# Substitutions in a minibinder against a Saccharopolyspora FCD domain-containing protein

The starting design was an 81-residue minibinder that laid three β-strands across a helical face of its target, an FCD domain-containing protein from Saccharopolyspora. All structures and outcomes here were computed, with no binding measurements behind them.

Target sequence: MTADDVLRSLRTQLRSTIPALIVRPDSIEVQALLVELTRATDHAAGLLTDSAPEALAALRRALDHAAAERPEECASELVAAHYHVSELLPD

Starting binder: SNLKVLKMVPMVRIYGEKAHVNFIVIILDLDTGELDWALITFIIDEKDVDDDILEEVTEKAKKILRKEGIDAPFSDRVVRN

Folding the sequences together gives this model.
């Protein structure tokens, strides 16, 4: 799995999680999406440390907000992470 | 497509001397039931951020959506009786 494949997977997960989190923060769907995002973040941590440390920091803060039941703050950090990941991808 | 804007959520993030005011436009695909989103971003000097400029960029974001034929959710409910 290439670095671009990891980043594209993460961008796709962020794209799905952001709107669901805003519209239905308490749903089972969002819980599953956040579990998947946590696993993807941990998997990509080495890559992100080197390539997009601001994305990793935003992901970590987002997951902390989610755990604290602050969905809007979580979404704000996920949007930032999406921005930083997207900057590394050609399209 | 058959798309409906569900809401627009303003977010502000500071990057050094610049503030990014992001409007997250939540979109529902009425054919599939899937959610998506788009981003309208205004970048302003951090020192200029106040309630007046936030109101100004909010009205600009609404105008952008209206030019694309996208109404705020409230307009869809009220306008067409």
């Amino acid at each position: 799995m290439t670095a671009d494949d990891v980043l594209r997977s993460l961008r796709t997960q962020l794209r799905s999680t952001i709107p669901a989190l805003i519209v239905r923060p308490d749903s089972i769907e969002v819980q599953a999406l956040l579990v998947e995002l946590t696993r993807a973040t941990d998997h990509a941590a080495g890559l992100l440390t080197d390539s997009a440390p601001e994305a990793l920091a935003a992901l970590r803060r987002a997951l902390d907000h989610a755990a604290a039941e602050r969905p809007e703050e979580c979404a704000s950090e996920l949007v930032a992470a999406h921005y930083h990941v997207s900057e590394l991808l050609p399209d | 497509s058959n798309l409906k804007v569900l809401k627009m959520v303003p977010m502000v993030r500071i990057y050094g001397e610049k503030a990014h005011v992001n409007f997250i436009v939540i979109i529902l695909d009425l054919d599939t039931g899937e959610l998506d989103w788009a981003l309208i971003t205004f970048i302003i000097d951090e020192k200029d951020v106040d309630d007046d400029i936030l109101e100004e960029v909010t009205e600009k974001a609404k105008k952008i959506l209206r030019k694309e034929g996208i109404d705020a959710p409230f307009s869809d409910r009220v306008v067409r009786n």

On strand 1, binder K7 lay against target I22, and M11 against target A75 and S76. Binder R13 reached target S76, E77 and A80. Strand 2 placed I24 and I26 over a nonpolar patch formed by target P19, I22 and V79. On strand 3, binder L35 and W37 flanked target P19, D36 formed a salt bridge with target R15, and L39 met target V79.

Each trial was made from, and compared with, the best design so far, called the reference.

## Trial 1: L6F

Binder L6, on strand 1, only grazed target V23. Phenylalanine here was predicted to be very harmful. The ring found no lasting contact, and binder I26 and L35 lost packing, despite gains at N22 and I24. The added bulk may have disturbed how the sheet sat.

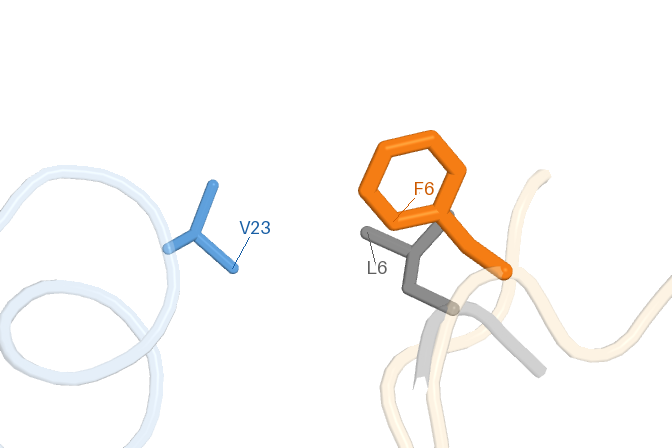
L6F beside target V23, with the old side chain gray, the new one orange and the target blue. Throughout, dashed lines are the polar contacts of just the one model drawn; the description keeps to bonds found in a majority of the models.

## Trial 2: W37F

Binder W37 nestled among target R15, I18, P19 and H82 and hydrogen-bonded to the R15 backbone. The change to phenylalanine was predicted to be harmless, with no gain, and was not kept. The smaller ring held the same neighbours without the hydrogen bond, suggesting that packing mattered more.

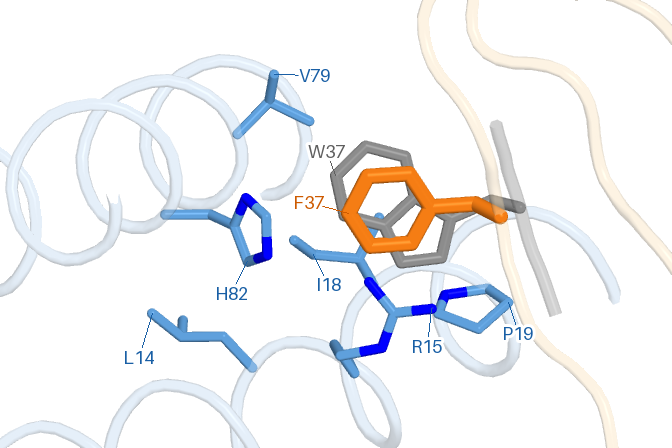
W37F among target L14, R15, I18, P19, V79 and H82.

## Trial 3: L35G

Glycine replaced binder L35, which had covered target P19, V23 and R24. This was expected to hurt badly. G35 made no stable contact, the pose shifted, and the binder lost its D36 salt bridge and part of its W37 packing. The leucine probably helped seat the whole strand.

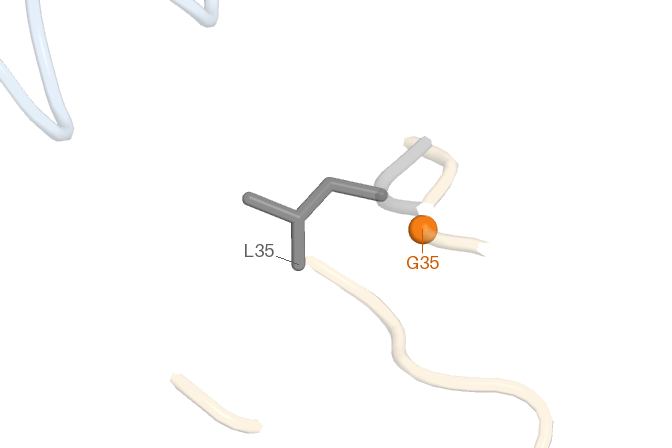
L35G, with the old binder superimposed on the new pose.

## Trial 4: W37K

Lysine took the place of binder W37, the ring against target R15, I18, P19 and H82. The substitution was predicted to be severely harmful. No reliable pose emerged, leaving the new contacts unknown. A flexible cation likely suited neither the nonpolar surface nor the nearby target R15.

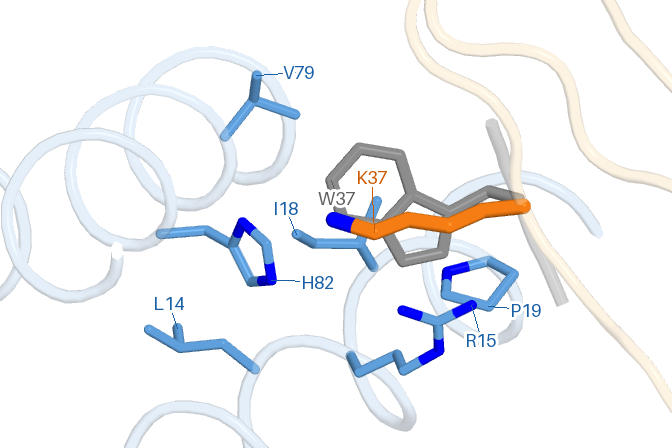
W37K laid onto the earlier pose, with target L14, R15, I18, P19, V79 and H82.

## Trial 5: I26M

Binder I26, on strand 2, rested on target P19 and I22. Methionine was expected to hurt considerably. It touched target V23 instead, perhaps because an unbranched chain lacked the compact shape that fitted the original spot.

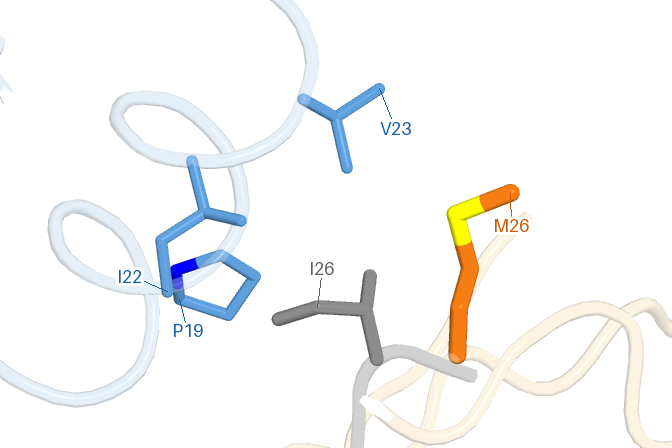
I26M with target P19, I22 and V23.

## Trial 6: K7E

This substitution reversed the charge of binder K7, which leaned on target I22. It was predicted to be harmful. Glutamate scarcely reached I22, and a carboxylate on a shorter chain may have been unwelcome beside that nonpolar residue.

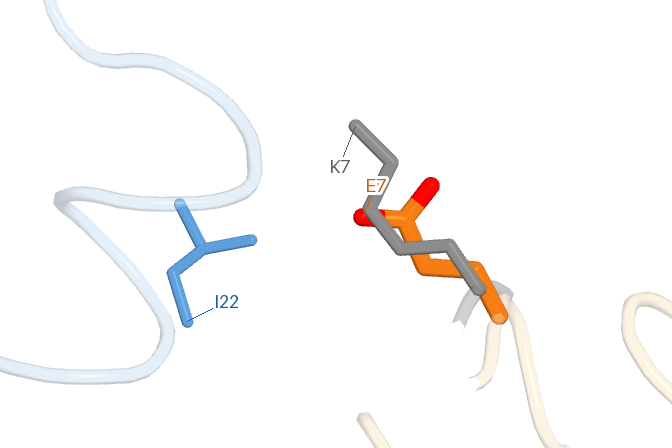
K7E next to target I22.

## Trial 7: I26L

Binder I26, in contact with target P19 and I22, became its isomer leucine. The swap was predicted to be very harmful. Leucine left both partners and merely brushed target V23. With size unchanged, the likely cause was the loss of β-branching, which favors strands and holds bulk near the backbone.

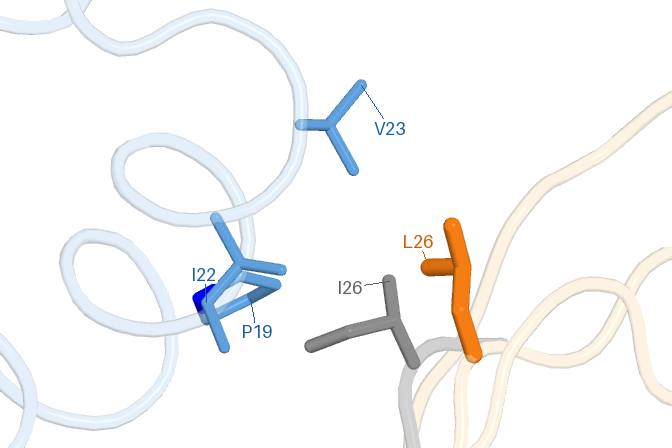
I26L with target P19, I22 and V23.

## Trial 8: L35P

Proline replaced binder L35 over target P19, V23 and R24. It was expected to hurt, though less than glycine had. Only the P19 contact survived, so the small ring seemed to supply just part of the leucine's nonpolar cover.

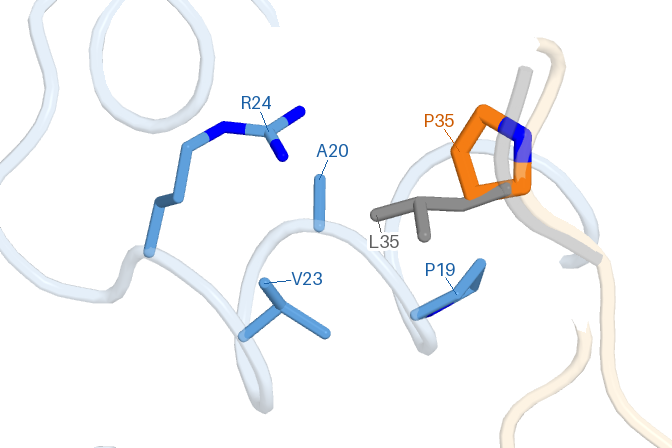
L35P with target P19, A20, V23 and R24.

## Trial 9: R13H

Binder R13 formed a salt bridge with target E77, hydrogen-bonded to the S76 backbone and touched A80, while lying near the like charge of target R61. Histidine was predicted to be helpful, and this variant became the reference.

H13 bonded to both the backbone and side chain of target S76 and lay against target V79 and A80. Elsewhere, binder Y15 gained contact with target A80, and binder N81 with target E77. Removing a long cation from the vicinity of R61 plausibly outweighed the lost salt bridge.

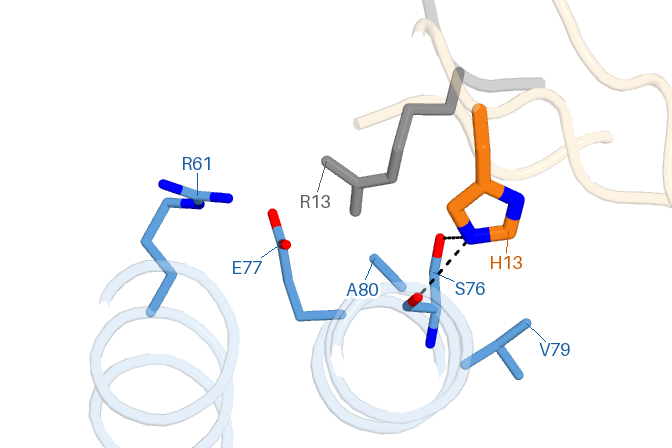
R13H with target R61, S76, E77, V79 and A80.

## Trial 10: Y15N

In the new reference, binder Y15 on strand 1 spanned target A80, Y83 and H84. Asparagine was predicted to be harmful. It only skimmed Y83 and H84, and binder H13 lost its hydrogen bonds to target S76. Packing gained elsewhere apparently could not make up for the ring.

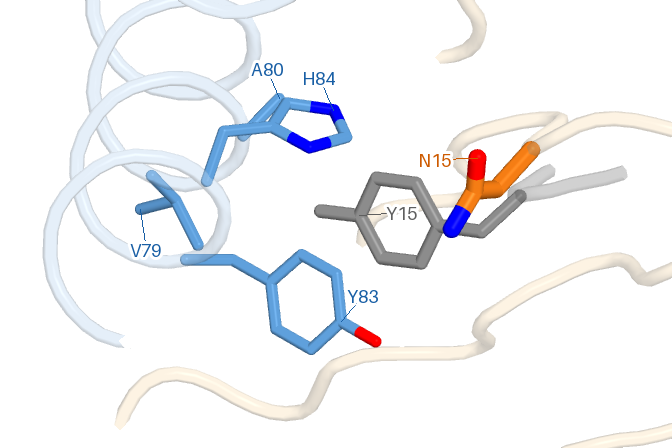
Y15N with target V79, A80, Y83 and H84.

## Trial 11: Y15E

Glutamate replaced binder Y15 and its ring contacts with target A80, Y83 and H84. This was expected to hurt. E15 touched and hydrogen-bonded to H84 but left the other partners, and binder H13 again lost its bonds to target S76. A polar contact seemed a poor trade for broad aromatic packing.

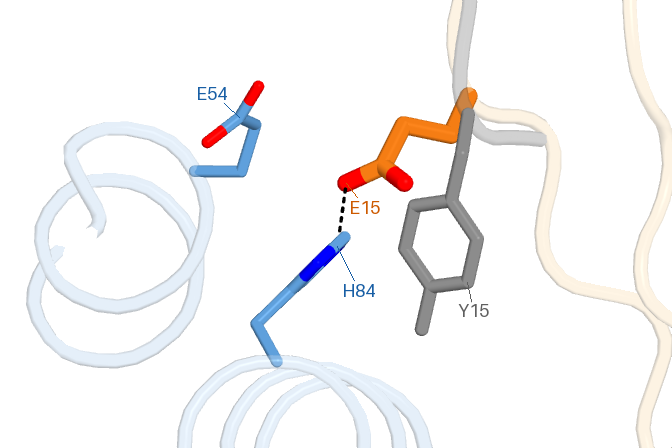
Y15E with target E54 and H84, the old binder laid onto the new pose.

## Trial 12: M8V

Binder M8, on strand 1, had no consistent contact with the target. Valine was expected to help, and it joined R13H in the reference. V8 had no consistent contact either, so the interface did not explain the gain. Valine's preference for β-strands may have steadied the sheet.

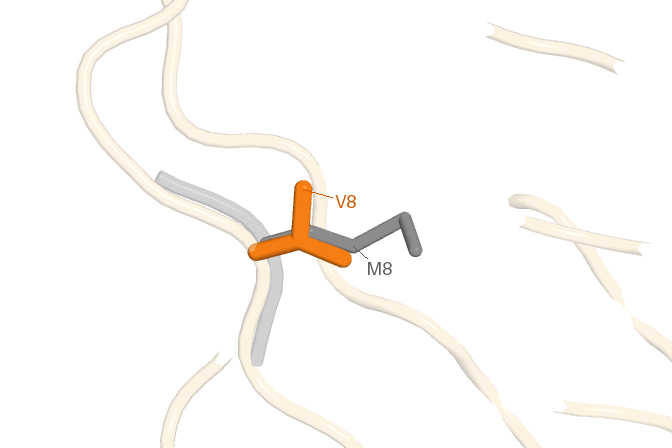
M8V, with no target residue near enough to show.

## Trial 13: V79S

The binder's own V79, in a loop, sat against target E72 and S76. Serine was predicted to be harmless but no better, and was not retained. It hardly touched target E73, and binder R77 lost its salt bridges to target E72 and E73. New packing of binder V78 on target E72 may have compensated, or the loop contributed little.

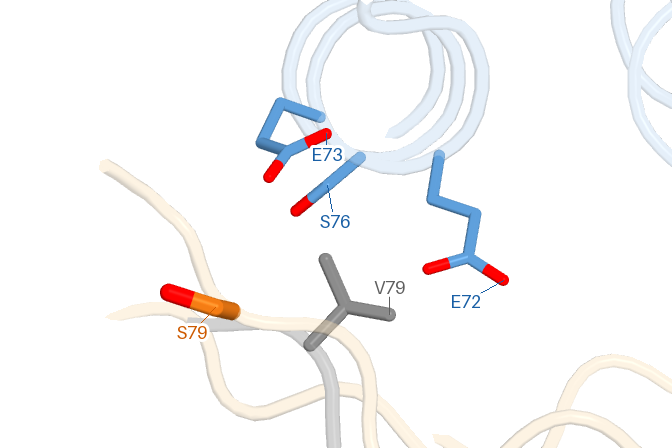
Binder V79S with target E72, E73 and S76.

## Trial 14: H13N

Binder H13 hydrogen-bonded to target S76 and contacted target V79 and A80. Asparagine was expected neither to help nor to hurt, so histidine stayed. N13 kept the hydrogen bonds without the packing, while binder N81 gained bonds to target E73 and S76. The ring itself appeared dispensable.

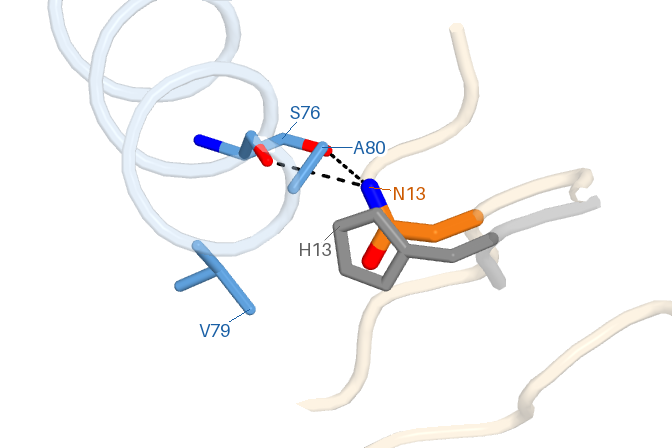
H13N with target S76, V79 and A80.

## Trial 15: I26V

Valine shortened binder I26, which lay on target P19 and I22. The substitution was predicted to be neutral, and the reference stood. V26 held on to I22, and small gains appeared elsewhere, including binder L35 against target A20. Set beside methionine and leucine, this supported a need for β-branching.

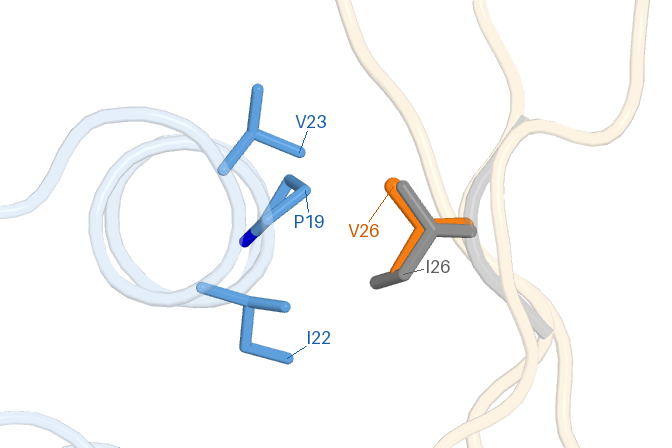
I26V with target P19, I22 and V23.

## Trial 16: H20F

Binder H20, on strand 2, rested against target Y83. Phenylalanine was predicted to be harmless, without earning a place in the reference. It met Y83 too, suggesting that the histidine nitrogens were not needed.

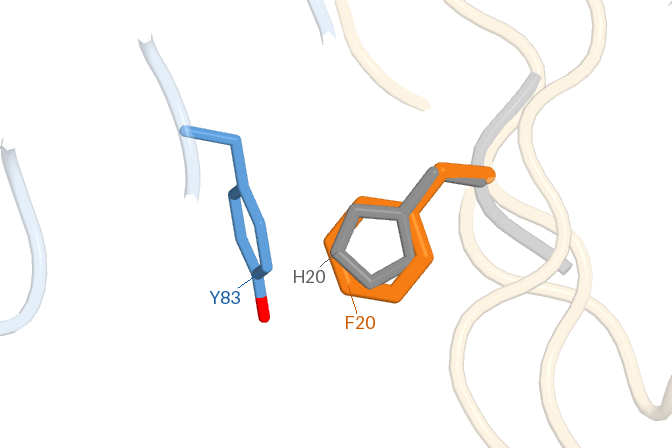
H20F beside target Y83.

## Trial 17: Y15F

This substitution removed the hydroxyl from binder Y15, which covered target A80, Y83 and H84. It was expected to make little difference and was not carried forward. F15 preserved all those contacts, pointing to the ring as the useful part.

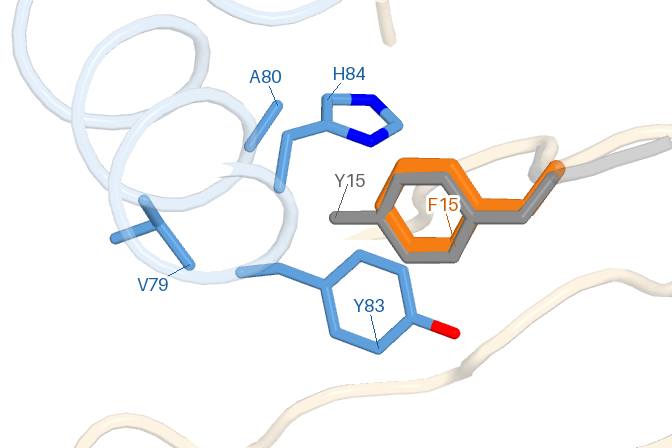
Y15F with target V79, A80, Y83 and H84.

## Trial 18: H13I

Isoleucine replaced binder H13, the partner of target S76, V79 and A80. It was predicted to be harmless, leaving the reference unchanged. I13 touched only target V79 and made no hydrogen bonds. Since histidine, asparagine and isoleucine fared alike, the earlier gain probably came from removing arginine.

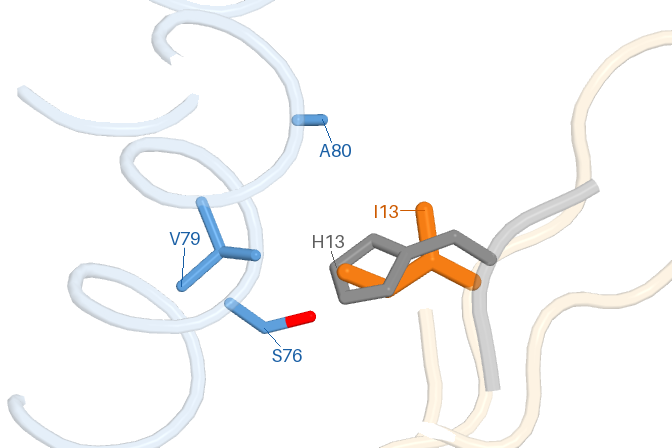
H13I with target S76, V79 and A80.

## Trial 19: K7Q

In this reference, binder K7 made only glancing contact with target I22. Glutamine was predicted to be neutral and was not adopted. It lightly touched target I22 and V23. The positive charge seemed unnecessary, so glutamate's penalty may have come from its negative charge, although that trial used an earlier reference.

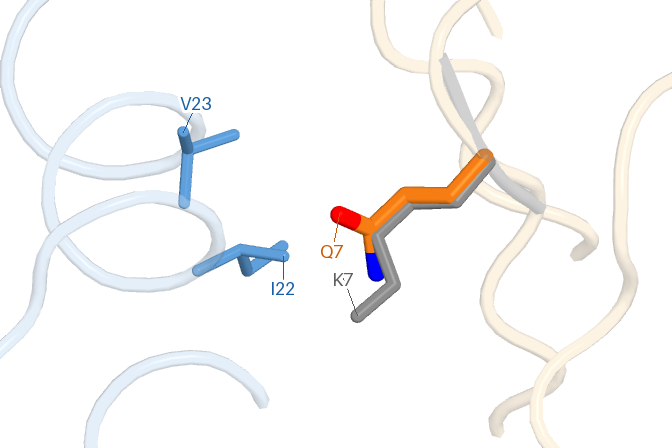
K7Q with target I22 and V23.

## The final design: R13H and M8V

The best design carried R13H and M8V, and was predicted to be far better than the start.

Final binder: SNLKVLKVVPMVHIYGEKAHVNFIVIILDLDTGELDWALITFIIDEKDVDDDILEEVTEKAKKILRKEGIDAPFSDRVVRN

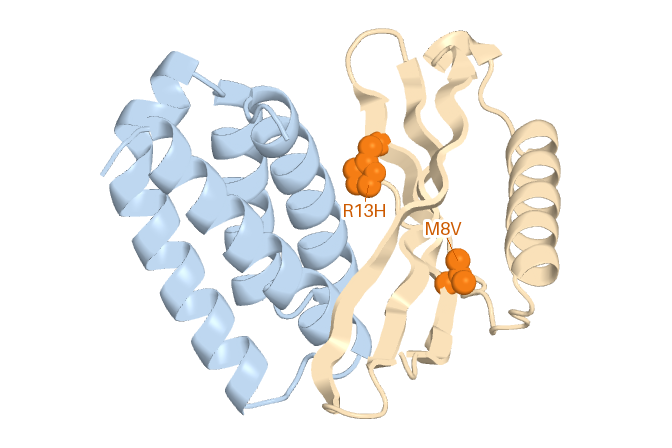
The final complex, with the target pale blue, the binder pale orange and the side chains that differ from the start as orange spheres.

## What this target wants from a binder

The predictions favored a sheet with closely fitted nonpolar side chains over target I18, P19, I22 and V23. That meant a β-branched residue at binder position 26, leucine at 35 and an aromatic ring at 37, with binder D36 paired to target R15 alongside. They also favored an aromatic at binder position 15, across target A80, Y83 and H84.

Binder position 13 did better with histidine than arginine, and other uncharged residues served equally well. Position 8 preferred valine to methionine despite lacking steady target contact. Glutamine at 7, phenylalanine at 20 and serine at 79 were tolerated.

The predictions argued against phenylalanine at binder position 6, glutamate at 7, asparagine or glutamate at 15, methionine or leucine at 26, glycine or proline at 35, and lysine at 37. Overall, they rewarded shape and nonpolar coverage more consistently than any individual hydrogen bond or salt bridge.